A binder to this site on the ribosome hibernation promoting factor of Betaproteobacteria faced a mixed chemical problem. Exposed β-strands and their adjoining loops set aromatic and aliphatic side chains among acids, bases and open backbone groups. Covering the greasy patches meant also finding partners for the polar groups beside them.

The target sequence was: MNLKINSRHVEVTPGMREHLEAGFAKIRKHFDHVIDASAFLIVDKAKEKDLRQTAEITIHLKGKELFAQAHHSDLYHAMDAVVDKLERQVVKHKEKIQDHHHEKHLD

The starting antibody Fv, which served as the first lead, was: VH: QVQLQQSGGGLVQPGGSMKIFCAASGFTFSKFLMDWVRQSPEKGLEWVAEIRFKAQKYETYYAESVKGRFTITRDDSKSRMSLQMNSLRAEDTGIYYCSGFRSFEEYWGQGTTVTVSS VL: DIQLTQTPLSLPVSLGDQASISCRSSQSFVNNGEDAALHWYLQKPGQSPKLLIYKTSDLQSGVPDRFSGSGSGTDFTLKISSVEAEDLGVYFCSQTQSGLTFGGGTKLEIK

A model of the two together, with the target as the first chain:
């Protein structure tokens, strides 16, 4: 439910919100105990291709906060990069929770 | 424990120059977008200038009323921002605040008074 | 580019009253109003502005829930359900969708 989007120098469109929500659906496939999420989008409106649009996302899990940021010439690609980074962190976090290895030596 | 500590300011004659400063502590200054905002009885709160962070190539933006006269700079290694003000006019008189913004964090300095008067 | 007009300019109240402050923008914000980058600040005498509400309706950390914000399009409202002495001062709306601009302020003061 709770995706809060803050921004600077960009109109946050329904499409941007939908894009981020789809990214969260990917994350929830791995770990469905996400409490909330917040996103920060900041745009540099200069016309040069090499300018960096920034996306930052924080997600709150039970007892844990995960954070990622990315920069790209295109804001949607920056958002995708952040979601990918968070997906990897969530998978890693899930493995730590579940992983109580008692290694057995078969001799 | 977060602080934006301002310094500089004071009285200057029209046509003069002045530099004001903003020093940050208690947060990662280099990741913040930084602004100068001024306040006067006549115009209220008025945005003056903004400087982006490294990932946005330290791009600078200015209000039309100060463009060409003011220069915003930052030094991330010293966690400090400054505003060089040249060709000052009476209408530049006011309290100048520095402000930092990132994600859901927003911090303001205590304000520095600049008075442009003969 | 976006101009913000606040009303009233002065709002005299008694402690315990409900207060309502309006901010009207010269341009409509994006369609889903509650995500509009329209914010509210309180400035007490001799202090810098302090953020109360960001993105129309979200309370900044540490802000009491007697404060609420709402609105969409061009019309936005800050409400205080029961005014306390610490709430007195000048309220500003601001926007960060296109640049950074501020409303002219509304002084909340005792009758």

All structures and binding effects described here were computed, and only experiments could confirm them. The prefixes H: and L: mark the antibody's heavy and light chains, each numbered sequentially, and residues without a prefix belong to the target.

The first step combined L to F at position H:33 in CDR-H1 with F to D at H:101 and R to H at H:102 in CDR-H3. The leucine had packed against R8 and I42, the phenylalanine against R8 and F40, and the arginine had formed a salt bridge with E56. By the model, the variant was far less likely to bind. It could not be placed reliably on the target. Putting a charge against F40 may have been costly, but no mutation could be blamed individually.

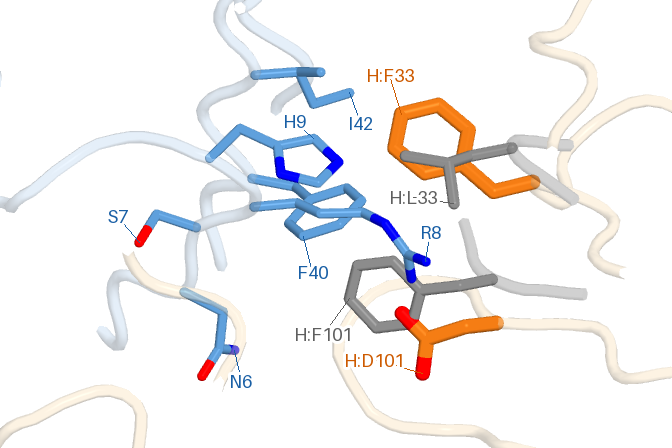
The mutations at H:101 (F to D) and H:33 (L to F) are shown near target R8, F40 and I42, with old side chains gray, new ones orange and target residues blue. These views use one predicted model apiece and draw its polar contacts as dashes; the discussion ignores those that don't recur across predictions.

The next step changed S to H at position H:103, where serine lay against F40 and its backbone hydrogen-bonded to N6. Predicted binding became less likely. With no dependable pose to inspect, it was unclear why the larger ring fared poorly in this setting.

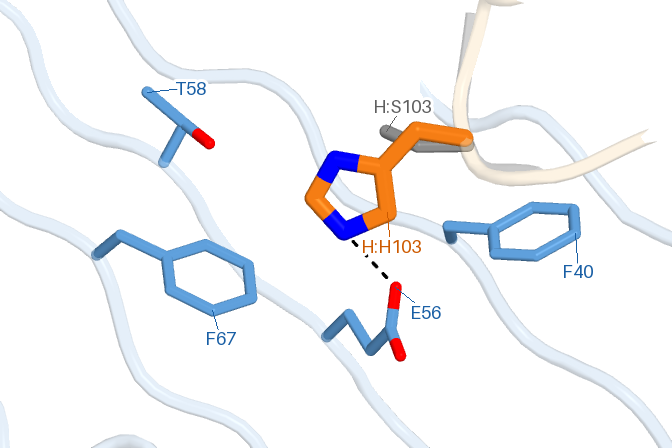
S to H at H:103 is shown with target F40, E56, T58 and F67.

Its neighbor was then changed, F to G at position H:104, removing a ring that rested on K4, N6, S38 and A39. The model rated binding far less likely and settled on no clear arrangement. Glycine probably gave up a broad packing surface while loosening the loop.

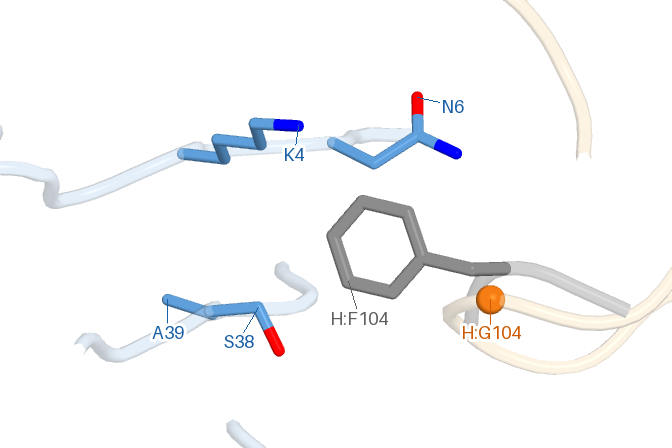
F to G at H:104 is overlaid on the earlier pose, beside target K4, N6, S38 and A39.

The same ring was replaced in another step, F to R at position H:104, together with N to D at L:32 and D to M at L:35 in CDR-L1. The asparagine had no steady target contact, while the aspartate paired with R17. This variant was also much less likely to bind in the model. Its placement was uncertain, and the lost ring, a new positive charge near K4 or the lost salt bridge could each have contributed.

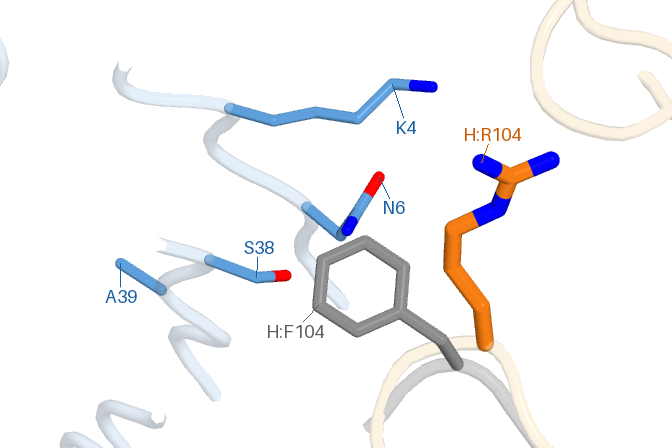
F to R at H:104 is shown among target K4, N6, S38 and A39.

Y to D at position L:54 altered a framework residue that only grazed K4 and N6. The computed likelihood of binding fell sharply. No reliable pose emerged, and such light contacts did not explain the loss. The tyrosine may have supported nearby binding loops.

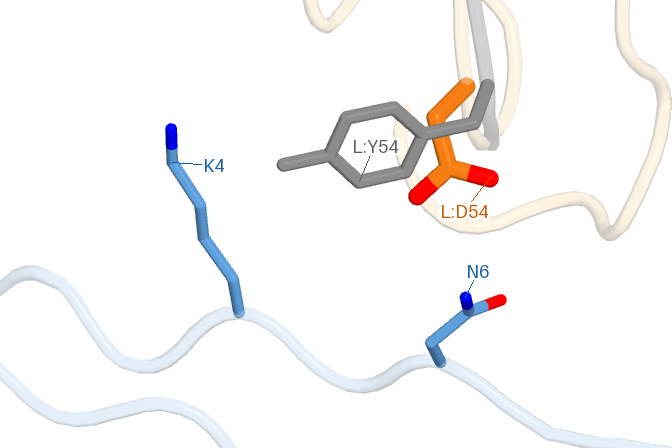
Y to D at L:54 is superimposed on the earlier pose, near target K4 and N6.

The following step joined E to H at position H:50, K to N at H:57 and T to D at L:96. The glutamate had paired with R8 and hydrogen-bonded to H9, and the lysine had paired with D50. The threonine had packed on R8 and bonded to H9, backbone to backbone. Binding was judged far less likely. The model could not position this variant with confidence, plausibly because the polar network around R8 and H9 had been disturbed from both chains.

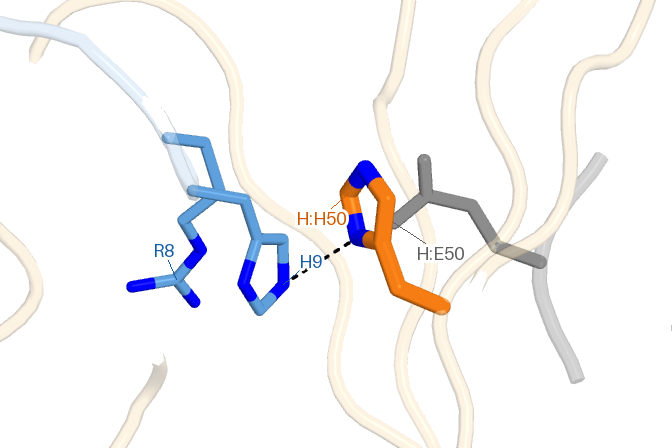
E to H at H:50 is shown beside target R8 and H9.

In CDR-L2, K to W at position L:55 replaced a lysine that touched I5 but lay near the like charge of R17. The variant was less likely to bind, by the model. Its pose was unresolved, though a bulky ring may have cost more than any relief from repulsion was worth.

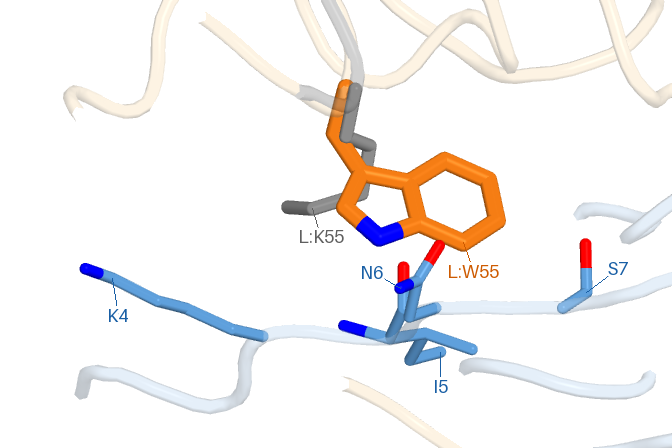
K to W at L:55 is laid onto the earlier pose, with target K4, I5, N6 and S7.

A to N at position L:37 changed a CDR-L1 alanine that had no steady contact with the target. The model found binding more likely, and this variant became the current lead. The asparagine hydrogen-bonded to S7 and to the backbone of V10, although H:E50 lost its packing on H9. A short amide, able to donate and accept hydrogen bonds, apparently reached polar groups that a methyl could not use.

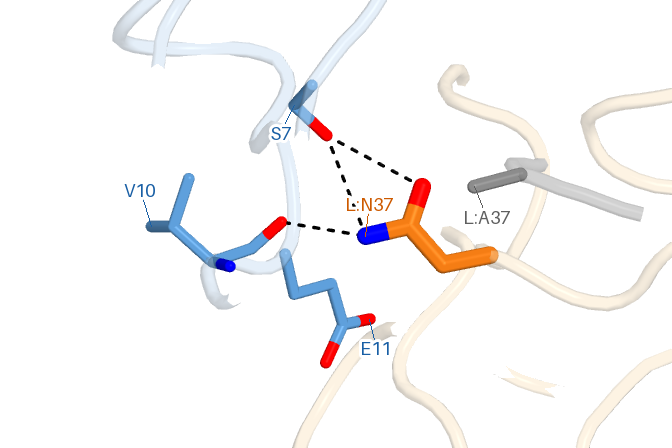
A to N at L:37 is shown with target S7, V10 and E11.

On that lead came K to R at position H:31, A to I at H:55 and, again, S to H at H:103. The lysine had hydrogen-bonded to Q69, the alanine had touched H71, and the serine still met N6 and F40. Together they made binding more likely in the model, and all were carried forward.

H:R31 packed on F67, while H:I55 spread across T54, Q69, A70 and H71 and bonded to R52 through its backbone. H:H103 kept the backbone bond to N6, lay over A39 and F40, and hydrogen-bonded to S38 and E56. Fuller coverage of the strands probably helped. Since this histidine had been unfavorable alone, either it depended on the changed surroundings or its companions outweighed it.

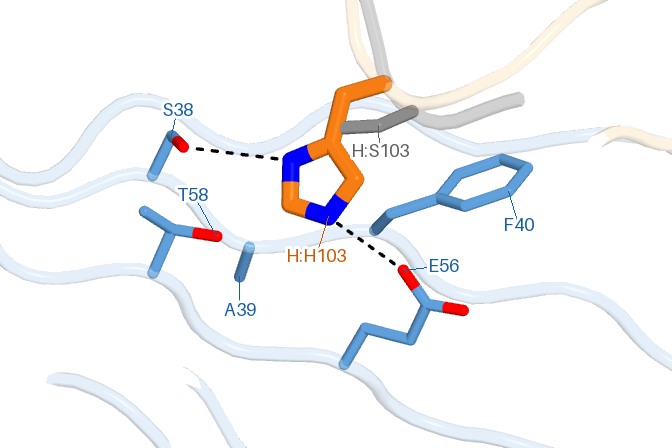
S to H at H:103 is shown with target S38, A39, F40, E56 and T58.

V to S at position L:30 replaced a valine that now merely brushed E11. The predicted chance of binding dropped. Serine did hydrogen-bond to E11, and H:R31 gained a salt bridge to E65, but H:L33 lost I42 and H:I55 lost R52 and T54. An exposed hydrogen bond, competing with water, may have been poor compensation for those distant losses.

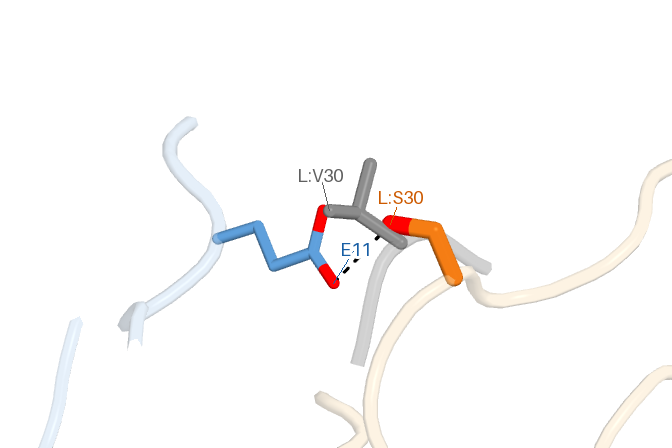
V to S at L:30 is shown next to target E11.

R to H at position H:102 was then tried alone, removing the arginine that paired with E56. By the model, this variant was more likely to bind, and it took over as the current lead. Histidine hydrogen-bonded to E56, and salt bridges appeared between H:R31 and E65 and between H:E59 and R52. H:F53 shifted from T54 to F40. The compact ring may have fitted this face better, though H:I55 lost the same contacts as in the previous step, so those losses alone could not explain either result.

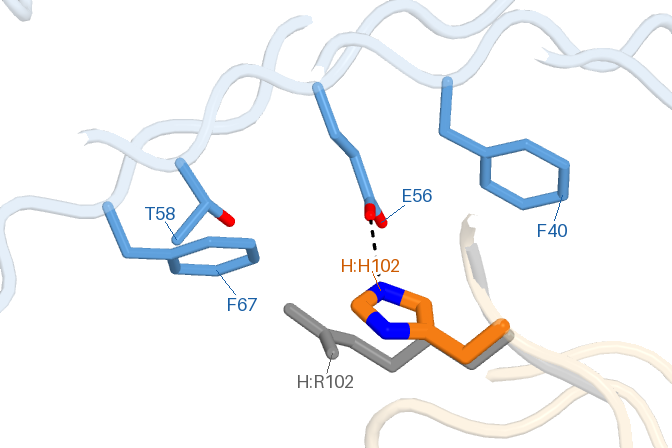
R to H at H:102 is shown with target F40, E56, T58 and F67.

Another step brought together Q to N at position H:56, F to L at H:101 and Q to T at L:97. H:Q56 had hydrogen-bonded to T54 and the R52 backbone, and H:F101 had packed on R8 and F40. L:Q97 had touched E11 and shared a backbone bond with V10. Modelled binding became more likely, and the current lead took on all three.

The smaller residues kept the contacts with T54, R8, F40 and E11 but dropped the bonds to R52 and V10. Around them, H:E50 regained a salt bridge to R8 as H:E106 lost one, H:L33 reached F40, H:F53 moved to I42, and H:H102 released E56. Repacking around R8 and F40 was a plausible cause, with no single mutation isolated.

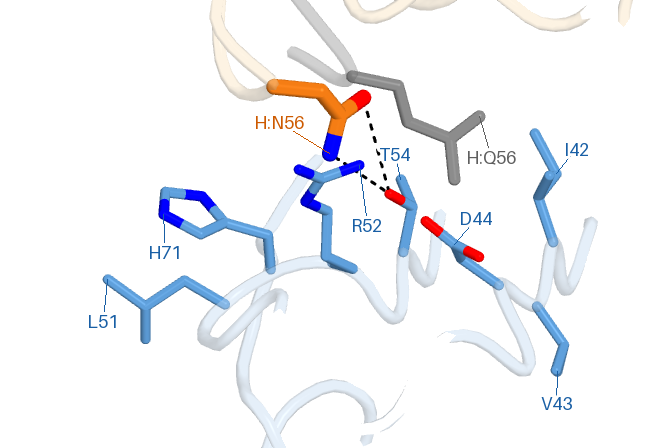
Q to N at H:56 is shown near target I42, D44, R52 and T54.

V to A at position L:30 shortened a residue whose backbone now hydrogen-bonded to E11. The model rated it about as likely to bind, and valine stayed. Alanine made no steady contact, and L:N31 lost its own backbone bond to E11, suggesting that these peripheral bonds were worth little.

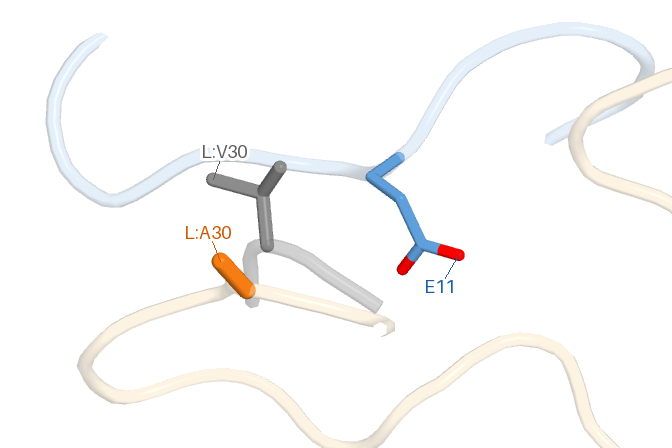
V to A at L:30 is shown beside target E11.

Next came F to N at position H:53, H to V at H:103 and K to Y at L:55. The phenylalanine had covered I42, T54 and Q69, and the lysine had only skimmed I5, N6 and V12. The histidine had bonded to N6, S38 and E56 while packing across the strands. The computed prospect of binding fell steeply. No trustworthy pose remained, perhaps because two well-engaged rings were removed at once, though the tyrosine could also have interfered.

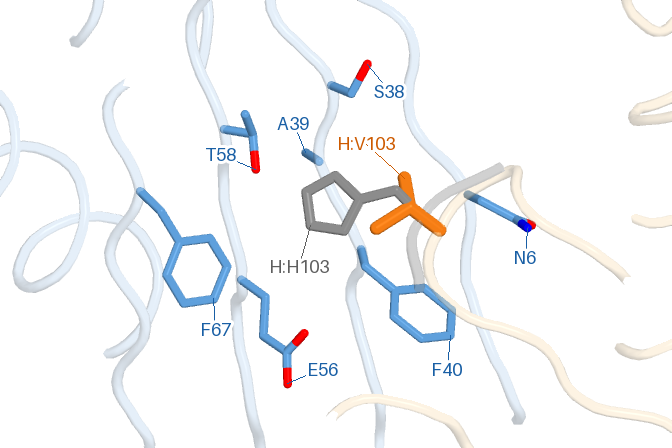
H to V at H:103 is shown with target N6, S38, F40 and E56.

V to G at position L:30 removed the side chain from the residue whose backbone met E11. The likelihood of binding was essentially unchanged in the model, so the current lead stood. Glycine scarcely reached E11 and L:N31 lost its bond there, while L:T97 gained one and the H:N56 backbone bonded to R52. The valine side chain seemed dispensable in this lead, and the cost of serine in an earlier one remained unexplained.

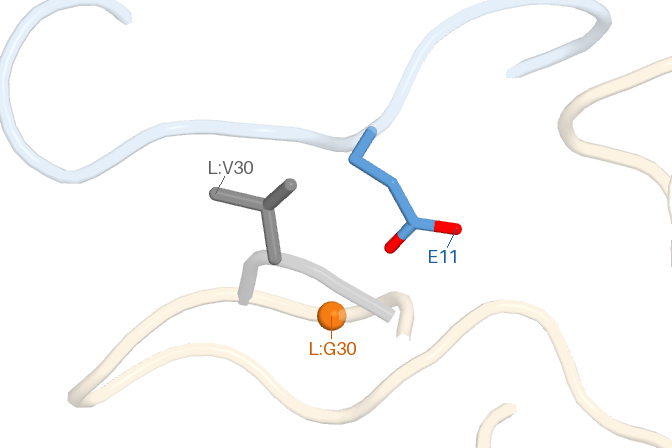
V to G at L:30 is shown next to target E11.

The best design overall carried H:R31, H:I55, H:N56, H:L101, H:H102, H:H103, L:N37 and L:T97. By the model, it was far more likely to bind than the start, and its interface was confidently predicted.

Its sequence was: VH: QVQLQQSGGGLVQPGGSMKIFCAASGFTFSRFLMDWVRQSPEKGLEWVAEIRFKINKYETYYAESVKGRFTITRDDSKSRMSLQMNSLRAEDTGIYYCSGLHHFEEYWGQGTTVTVSS VL: DIQLTQTPLSLPVSLGDQASISCRSSQSFVNNGEDANLHWYLQKPGQSPKLLIYKTSDLQSGVPDRFSGSGSGTDFTLKISSVEAEDLGVYFCSQTTSGLTFGGGTKLEIK

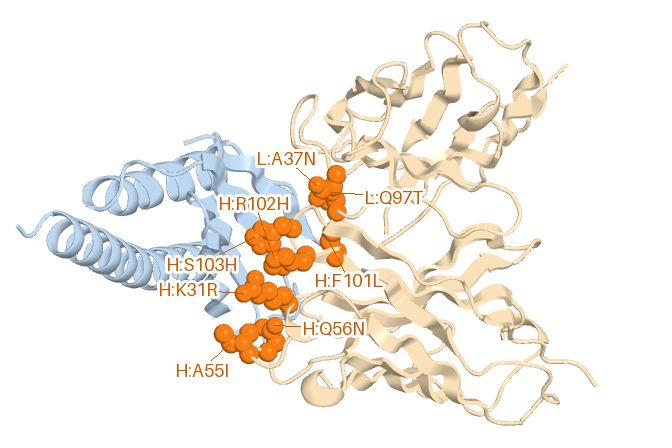
The whole final complex is shown with the target pale blue, the binder pale orange and side chains that differ from the start as orange spheres.

The predictions favored a binder that surrounded R8 with acids at H:35 and H:50 and covered R8 and F40 with leucines at H:33 and H:101. Across the strands, they favored an aromatic ring at H:104 over K4, N6 and S38, and hydrophobic residues at H:53 and H:55 over I42 and Q69 to H71. Histidine suited H:102 beside F67 and, in the right surroundings, H:103 beside S38 and E56. The clearest polar gain was a short amide at L:37 reaching S7 and the V10 backbone, near the backbone bond between L:T96 and H9.

The predictions argued against stripping the ring from H:104, exchanging L:Y54 for an acid, or placing a bulky aromatic at L:55. On the less certain evidence of combined mutations, they also discouraged disturbing the partners of R8 or shrinking H:F53 and H:H103. At L:30, on the rim beside E11, neither a hydroxyl nor a smaller side chain offered any predicted advantage.